The antibody covers a helical surface of a periplasmic heavy metal sensor from Cytophagales, where leucines, valines and a phenylalanine lie among charged side chains. Nothing here is measured in a lab: the structures and the effect of every mutation are computed predictions.

Target sequence: MKKSFIILALVSLSAASAHAQVPAPTAAMQAAVSSQTQRLTQELGLSADQQTRLRKVLLLTRQHMDADRAAHQGDPAGLQTAMAFDRAKSDELIRGVLTPAQYVRYQQNKAARIGQLHTVAH

Starting antibody Fv: VH: QVQLVQSGAEVKKPGASVKVSCKAFGYTSDEISDHWVRQAPGQGLEWVGWIITFFDLTNYAQKFQGRVTMTRDTSISTAYMELSRLRSDDTAVYYCARAEIMRSAFDIWGQGTMVTVSS VL: DIQMTQSPSSVSASVGDRVTIACRASESILTWLNWYQQRPGKAPQLLIYAASNLHSGVPSRFSGSGSGTDFTLTINSLQPEDFATYYCQQSKRSTWTFGGGTKLEIK

A model of the two together, with the target as the first chain:
């Protein structure tokens, strides 16, 4: 038996990390992002320009979270860490889209929603 | 395979402006952030700011607010940093660096551009 | 802005030694910390991202650890090419900051 199988596995990992693009957005992602953007528009009073930029941020975030799931199959702790990184980066980009007043409101609404989820999970 | 090539050294007088360019060669993605980092002679690294053209966003370190402008010309794959109202403590090597937007680490750096501000 | 404090500012060591460099953040940055190596006259190069992950092509004698506010870069069995300046950098906030650097010199 040749040992070429081990070499091929190592090459695959190297190639994936160097130039991998995130997966293309799915119809489900686009629908979810449209719904999320609509809700945030109502909550924050977003302009048309802000809505366009927010949709791009939210969609890219979901694409990266799917890439994280693919990279961390069988690794729940690693996945949790990777997704926490994606969410934090997404939040910093959202801050760049919003005005300071809108961002304060966004953070307050997010904290209230997280509190609700925490109560329900019990 | 991606390489960042910066414009040449500049000598400026106090009160002038400088505009440094950073041209990308090789793989090009719209989902990147262009950063600028400076290093005064014998000193450490100091982050100046970033531009993310994909979102039409910029972000500058507080000490540079009002004096720095970052732009990108996607047709020639070139990022620019302009620093105005120069003073002697702006003398530094200015690096451009690139990150994928969601990675937040600089794996590709330009060679640096020396900007000297003197009377 | 998050302040990043590196220590020591310089260290002298011999080939084969083990060196540890510390970096402290003024507030929790979870694991969003990177390490860079800069040789004299060169641009910085990424060593470690997200506190502990080696960048592609970085030798295994480099390791990173820590989370929250306290982080460490360790170099095992120093080689001649490791004599350089090392910087930590936080990427948690959109305003990124570097530590002051640690110069590693040959004894």
């Amino acid at each position: 038996m040749k040992k070429s199988f081990i070499i091929l596995a190592l090459v695959s990992l190297s190639a994936a990390s160097a130039h991998a693009q995130v997966p293309a957005p799915t119809a489900a992602m686009q629908a979810a992002v449209s719904s999320q953007t609509q809700r945030l528009t109502q909550e924050l009073g977003l302009s048309a320009d802000q809505q366009t930029r927010l949709r791009k941020v939210l969609l890219l975030t979901r694409q990266h979270m799917d890439a994280d799931r693919a990279a961390h199959q069988g690794d729940p702790a690693g996945l949790q860490t990777a997704m926490a990184f994606d969410r934090a980066k997404s939040d910093e980009l959202i801050r760049g889209v919003l005005t300071p007043a809108q961002y304060v409101r966004y953070q307050q609404n997010k904290a209230a929603r997280i509190g609700q989820l925490h109560t329900v999970a019990h | 395979q991606v390489q960042l090539v910066q414009s040449g050294a500049e000598v400026k007088k106090p009160g002038a402006s400088v505009k440094v360019s950073c041209k990308a060669f090789g793989y090009t993605s719209d989902e990147i952030s262009d950063h600028w980092v400076r290093q005064a002679p014998g000193q450490g690294l100091e982050w100046v700011g970033w531009i993310i053209t994909f979102f039409d966003l910029t972000n500058y370190a507080q000490k540079f607010q009002g004096r720095v402008t970052m732009t990108r010309d996607t047709s020639i794959s070139t990022a620019y940093m302009e620093l105005s109202r120069l003073r002697s403590d702006d003398t530094a090597v200015y690096y451009c660096a690139r990150a994928e937007i969601m990675r937040s680490a600089f794996d590709i750096w330009g060679q640096g551009t020396m900007v000297t501000v003197s009377s | 802005d998050i302040q990043m404090t590196q220590s020591p500012s310089s260290v002298s060591a011999s080939v084969g030694d083990r060196v540890t460099i510390a970096c402290r953040a003024s507030e929790s940055i979870l694991t969003w910390l990177n390490w860079y190596q800069q040789r004299p006259g060169k641009a910085p190069q990424l060593l470690i991202y997200a506190a502990s992950n080696l960048h592609s092509g970085v030798p295994s004698r480099f390791s990173g650890s820590g989370s929250g506010t306290d982080f460490t870069l360790t170099i095992n069995s120093l080689q001649p090419e490791d004599f350089a300046t090392y910087y930590c950098q936080q990427s948690k906030r959109s305003t990124w900051t570097f530590g002051g650097g640690t110069k590693l010199e040959i004894k």

Binder residues carry H: (heavy chain) or L: (light chain), target residues have no prefix, and numbering is sequential along each chain. Initially, H:Phe55, H:Ile101 and H:Met102 share the hydrophobic patch around Val57, Leu60 and Leu93, while the light chain meets Phe85, Ala88 and Glu92. Each step modifies the baseline, the best design so far.

## Step 1

Q: Would H:R103Y with H:S104R be expected to raise or lower binding?

A: Lower it, most likely. In CDR-H3, H:Arg103 only grazes the target, but H:Ser104 hydrogen-bonds to Lys89. The variant has no reliable pose. Arginine beside that lysine may be repelled, though neither mutation is tested alone.

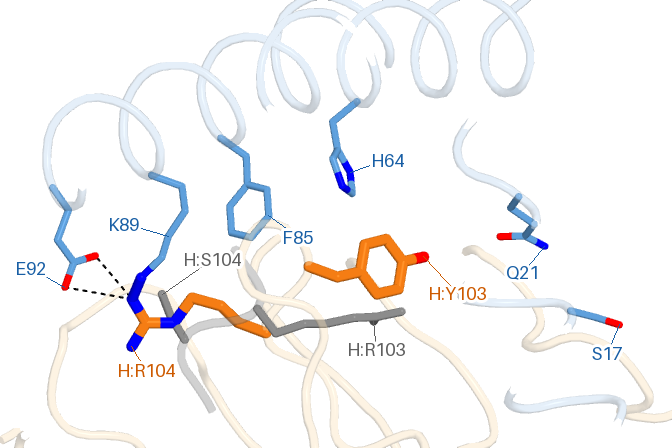
H:R103Y and H:S104R near Phe85, Lys89 and Glu92, with old side chains gray, new ones orange and target residues blue. Here and below, any dashes link polar atoms that lie close in one sampled model; only those that persist from model to model count as bonds in the text.

## Step 2

Q: Do L:W32L and L:S94T together do anything to binding?

A: Yes, they are predicted to strengthen it, and both join the baseline. In CDR-L1, L:Trp32 rests on Phe85 and Ala88, whereas leucine meets Phe85 and Lys89. In CDR-L3, L:Thr94 stays against Glu92 without serine's backbone hydrogen bond. Elsewhere, L:Ala50 reaches Phe85, and Lys89 gains packing from H:Ser104 and a backbone hydrogen bond from L:Ser91. The smaller leucine may let neighbors settle closer, but the credit belongs to the pair.

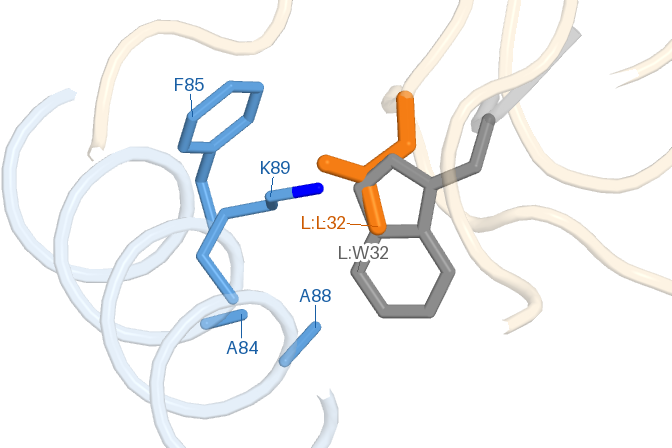
L:W32L beside Phe85, Ala88 and Lys89.

## Step 3

Q: Does the variant with H:L57G and H:S104N gain or lose affinity?

A: It loses a great deal of predicted affinity. In the baseline, H:Leu57 of CDR-H2 lies against Gly96, and H:Ser104 holds Lys89. The variant cannot be placed with confidence. Glycine removes a packing side chain and asparagine may crowd the lysine, so either could be responsible.

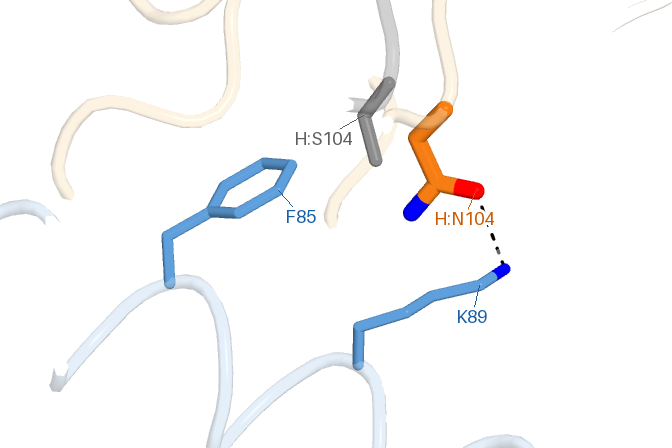
H:S104N beside Phe85 and Lys89.

## Step 4

Q: If the binder carried H:I101D and L:R93Y, would binding get stronger?

A: No, it is predicted to weaken sharply, with no dependable pose. H:Ile101 in CDR-H3 sits against Leu60 and Leu93, while L:Arg93 in CDR-L3 now only brushes Glu92. Burying aspartate's charge between leucines is plausibly costly, although the tyrosine may contribute.

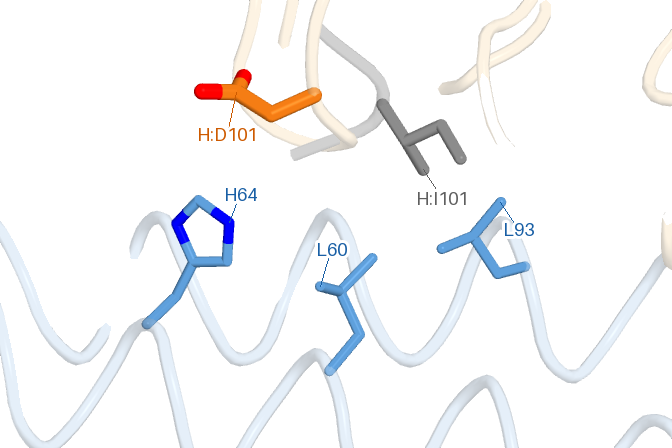
H:I101D near Leu60, His64 and Leu93, with the variant laid onto the baseline's pose.

## Step 5

Q: Does binding rise after H:I101E alone?

A: No, predicted binding falls steeply, and the pose is again uncertain. Glutamate is longer than aspartate but equally charged. This single mutation suggests that Leu60 and Leu93 need a nonpolar partner here.

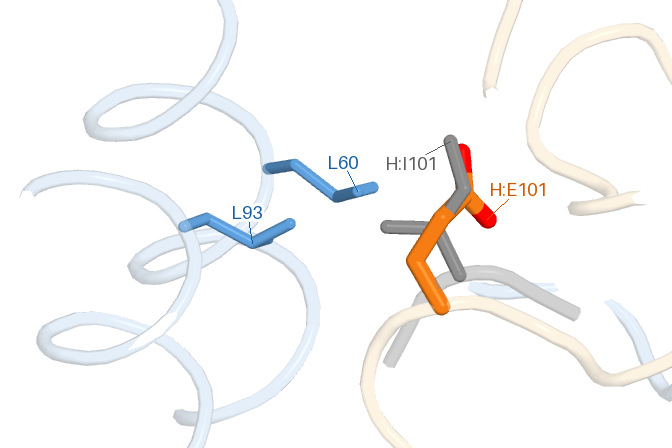
H:I101E beside Leu60 and Leu93.

## Step 6

Q: What is the expected affinity change for L:T31R?

A: None to speak of, so threonine stays. Neither residue makes a lasting target contact from this CDR-L1 position. The pose shifts, bringing H:Leu57 and the backbone of H:Asp56 to Arg53, without evident benefit.

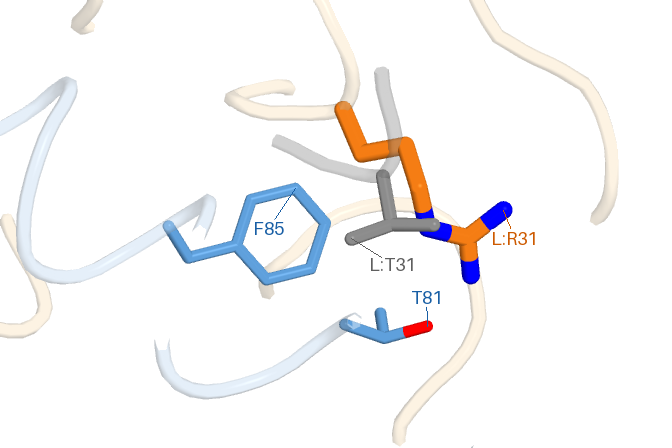
L:T31R with Thr81 and Phe85.

## Step 7

Q: Relative to the baseline, would H:F55Y with H:N59S be expected to raise or lower binding?

A: Most likely lower it. In CDR-H2, H:Phe55 nestles against Lys56, Val57 and Leu93, with a backbone hydrogen bond to Arg53, while H:Asn59 has no consistent contact. Tyrosine's hydroxyl may suit that largely nonpolar spot poorly, but with paired mutations and no trustworthy pose, the cause stays open.

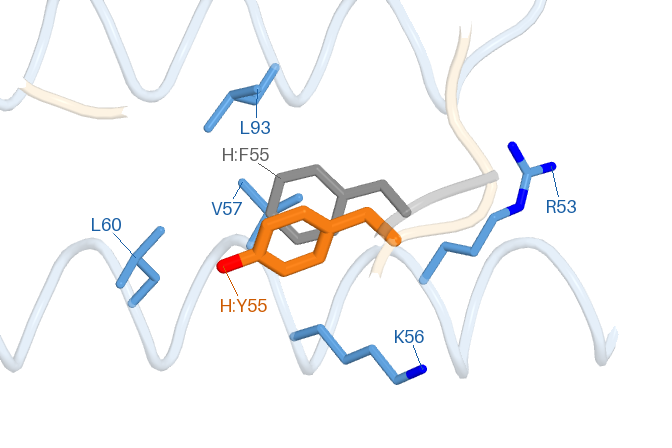
H:F55Y among Arg53, Lys56, Val57 and Leu93.

## Step 8

Q: Does L:S91V do anything to binding at all?

A: Yes, it greatly strengthens predicted binding and is carried forward. This CDR-L3 position keeps its backbone hydrogen bond to Lys89, but the pose shifts: L:Leu30 reaches Ala84, L:Thr94 hydrogen-bonds to Glu92, and L:Trp96 leans on the same glutamate. Valine adds no target contact itself, so its branched, nonpolar side chain probably helps by seating the loop differently.

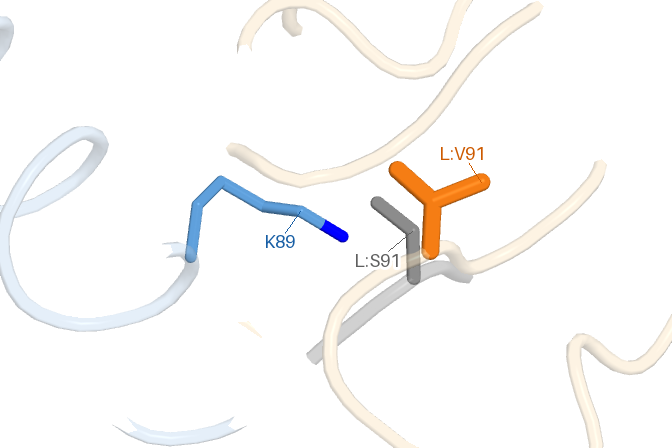
L:S91V beside Lys89.

## Step 9

Q: Does the L:T95P variant gain or lose affinity?

A: It gains predicted affinity and becomes the baseline. Neither residue steadily touches the target. Next door, L:Thr94 trades a hydrogen bond to Glu92 for a backbone one to Arg95. H:Trp50 meets Glu92, and H:Phe55 reaches Leu60 while losing its bond to Arg53. Proline restricts the backbone and may hold CDR-L3 in a useful shape.

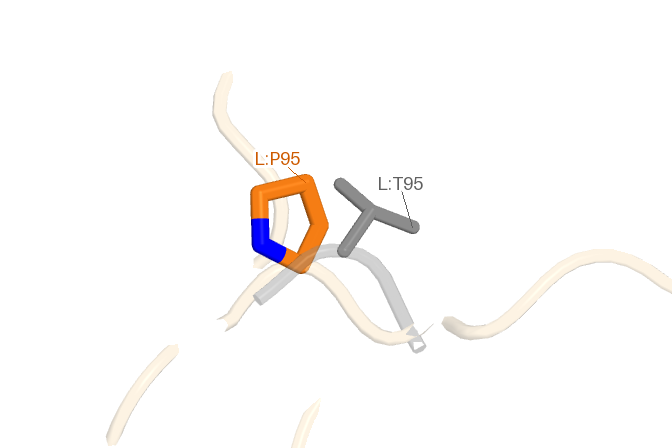
L:T95P, with no target residue near enough to draw.

## Step 10

Q: With H:M102H and L:W96H, would binding get stronger?

A: No, modelled binding stays about the same, and neither is kept. H:His102 retains methionine's contacts with Leu60, His64, Asp86 and Lys89, adding Thr61 and a hydrogen bond to Asp86. L:His96 hydrogen-bonds to Glu92 as tryptophan does, and also lies against it. Hydrogen bonds appear elsewhere, but H:Glu31, H:Trp50 and H:Ser104 lose packing, so the changes may cancel.

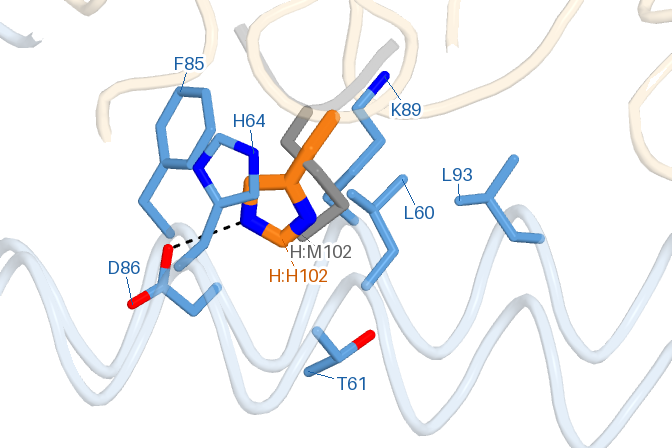
H:M102H among Leu60, Thr61, His64, Asp86 and Lys89.

## Step 11

Q: Does binding rise after H:E100Y and L:S56Y?

A: No, predicted binding stays flat, and the baseline stands. H:Tyr100 in CDR-H3 touches Ala20, outside the main site, where glutamate has no regular partner. L:Ser56 in CDR-L2 and its replacement both lack steady contact. Such peripheral packing seems to add little.

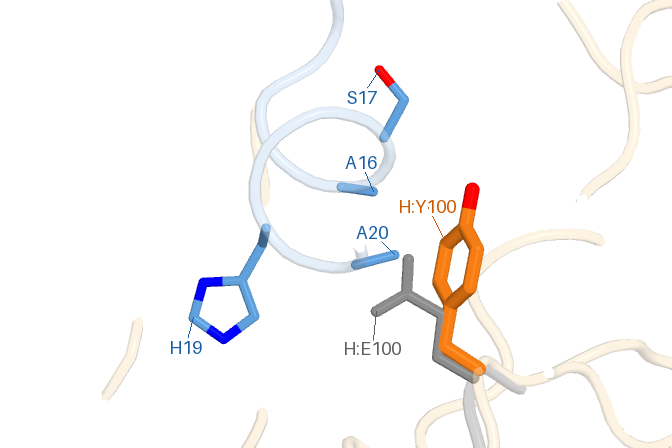
H:E100Y near Ser17, His19 and Ala20.

## Step 12

Q: What affinity change is expected for H:I52P?

A: A decrease. H:Ile52 only skims Leu93, and proline loses even that. The pose moves: H:Trp50, H:Phe55 and H:Ser104 lose their packing against Glu92, Leu60 and Lys89 respectively, while new contacts form with Lys56, Thr61 and His19. Proline may distort CDR-H2 here.

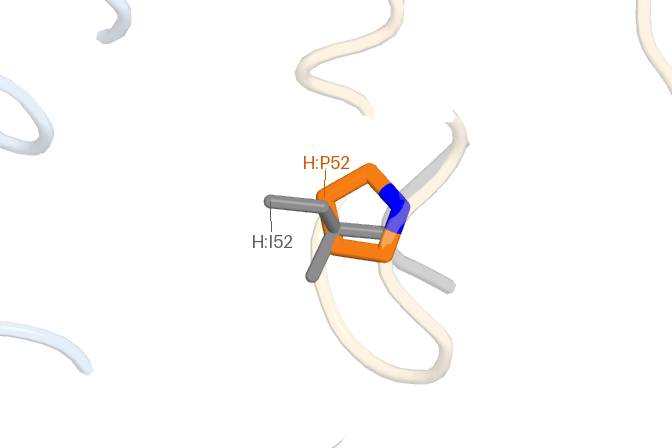
H:I52P, with the old binder laid onto the new pose and no target residue close enough to draw.

## Step 13

Q: Would H:F55L be expected to raise or lower binding?

A: Neither; it likely leaves binding unchanged, so phenylalanine stays. Leucine still covers Lys56, Val57 and Leu93, giving up Leu60 and regaining the backbone bond to Arg53. Nonpolar bulk appears sufficient without an aromatic ring.

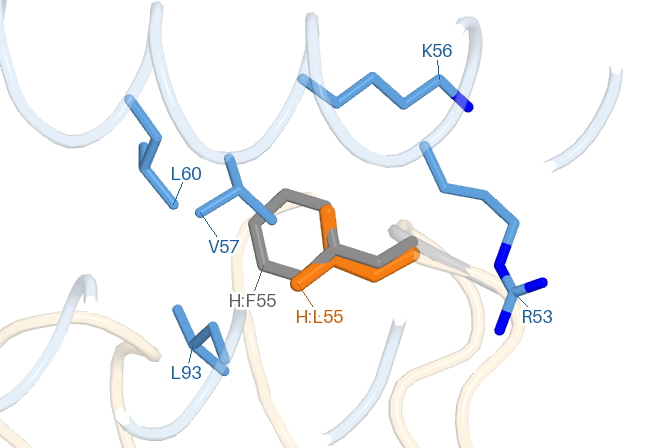
H:F55L among Arg53, Lys56, Val57, Leu60 and Leu93.

## Step 14

Q: Do H:F54L and H:F55L together affect binding?

A: Not really; the pair is predicted to be neutral and is not kept. H:Phe54 bonds to Lys56 through its backbone, which leucine also does. H:Leu55 again covers Lys56, Val57 and Leu93 but misses Leu60.

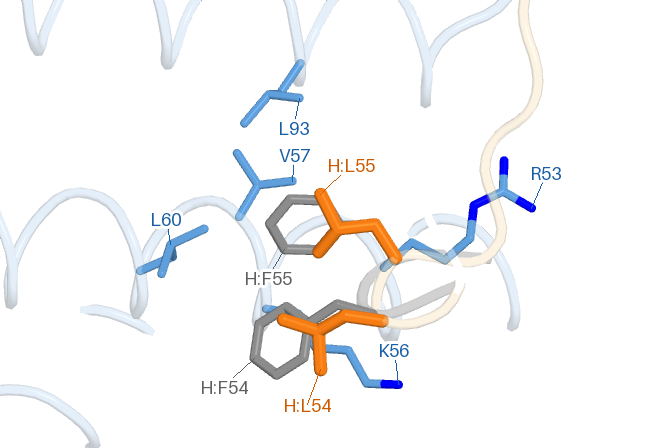
H:F54L and H:F55L near Lys56, Val57 and Leu93.

## The best design and what the target wants

The best design comes from step 9. It carries L:W32L, L:S91V, L:S94T and L:T95P, and is predicted to bind far better than the start, with a confidently modelled interface.

Its sequence: VH: QVQLVQSGAEVKKPGASVKVSCKAFGYTSDEISDHWVRQAPGQGLEWVGWIITFFDLTNYAQKFQGRVTMTRDTSISTAYMELSRLRSDDTAVYYCARAEIMRSAFDIWGQGTMVTVSS VL: DIQMTQSPSSVSASVGDRVTIACRASESILTLLNWYQQRPGKAPQLLIYAASNLHSGVPSRFSGSGSGTDFTLTINSLQPEDFATYYCQQVKRTPWTFGGGTKLEIK

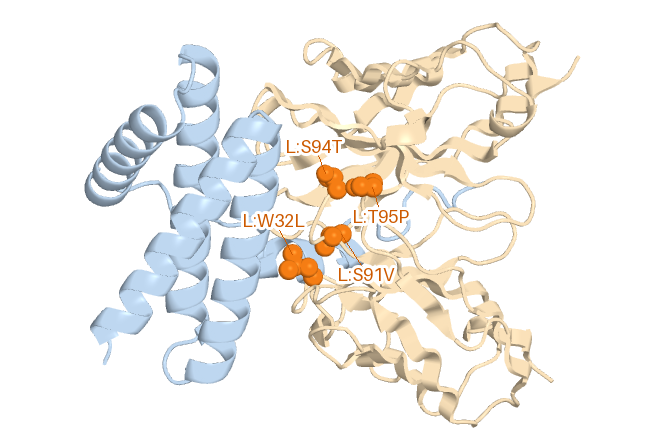
The whole complex, with the target pale blue, the binder pale orange and side chains that differ from the start as orange spheres.

The predictions favor nonpolar side chains at H:55 and H:101 over the patch formed by Val57, Leu60 and Leu93. Phenylalanine or leucine serves at H:55, and isoleucine at H:101. H:102 faces more polar surroundings and accepts methionine or, alongside L:W96H, histidine. Small, polar H:Ser104 at Lys89 and H:Leu57 at Gly96 and Val97 look worth keeping, though that evidence comes from paired mutations.

On the light chain, the predictions favor L:Leu32 against Phe85, Ala88 and Lys89, together with L:Thr94 hydrogen-bonding to Glu92 and Arg95. L:Val91 and L:Pro95 appear to help by shaping CDR-L3. The predictions argue against negative charge at H:101 and proline at H:52 and, less certainly, against larger residues at H:104, glycine at H:57 and tyrosine at H:55.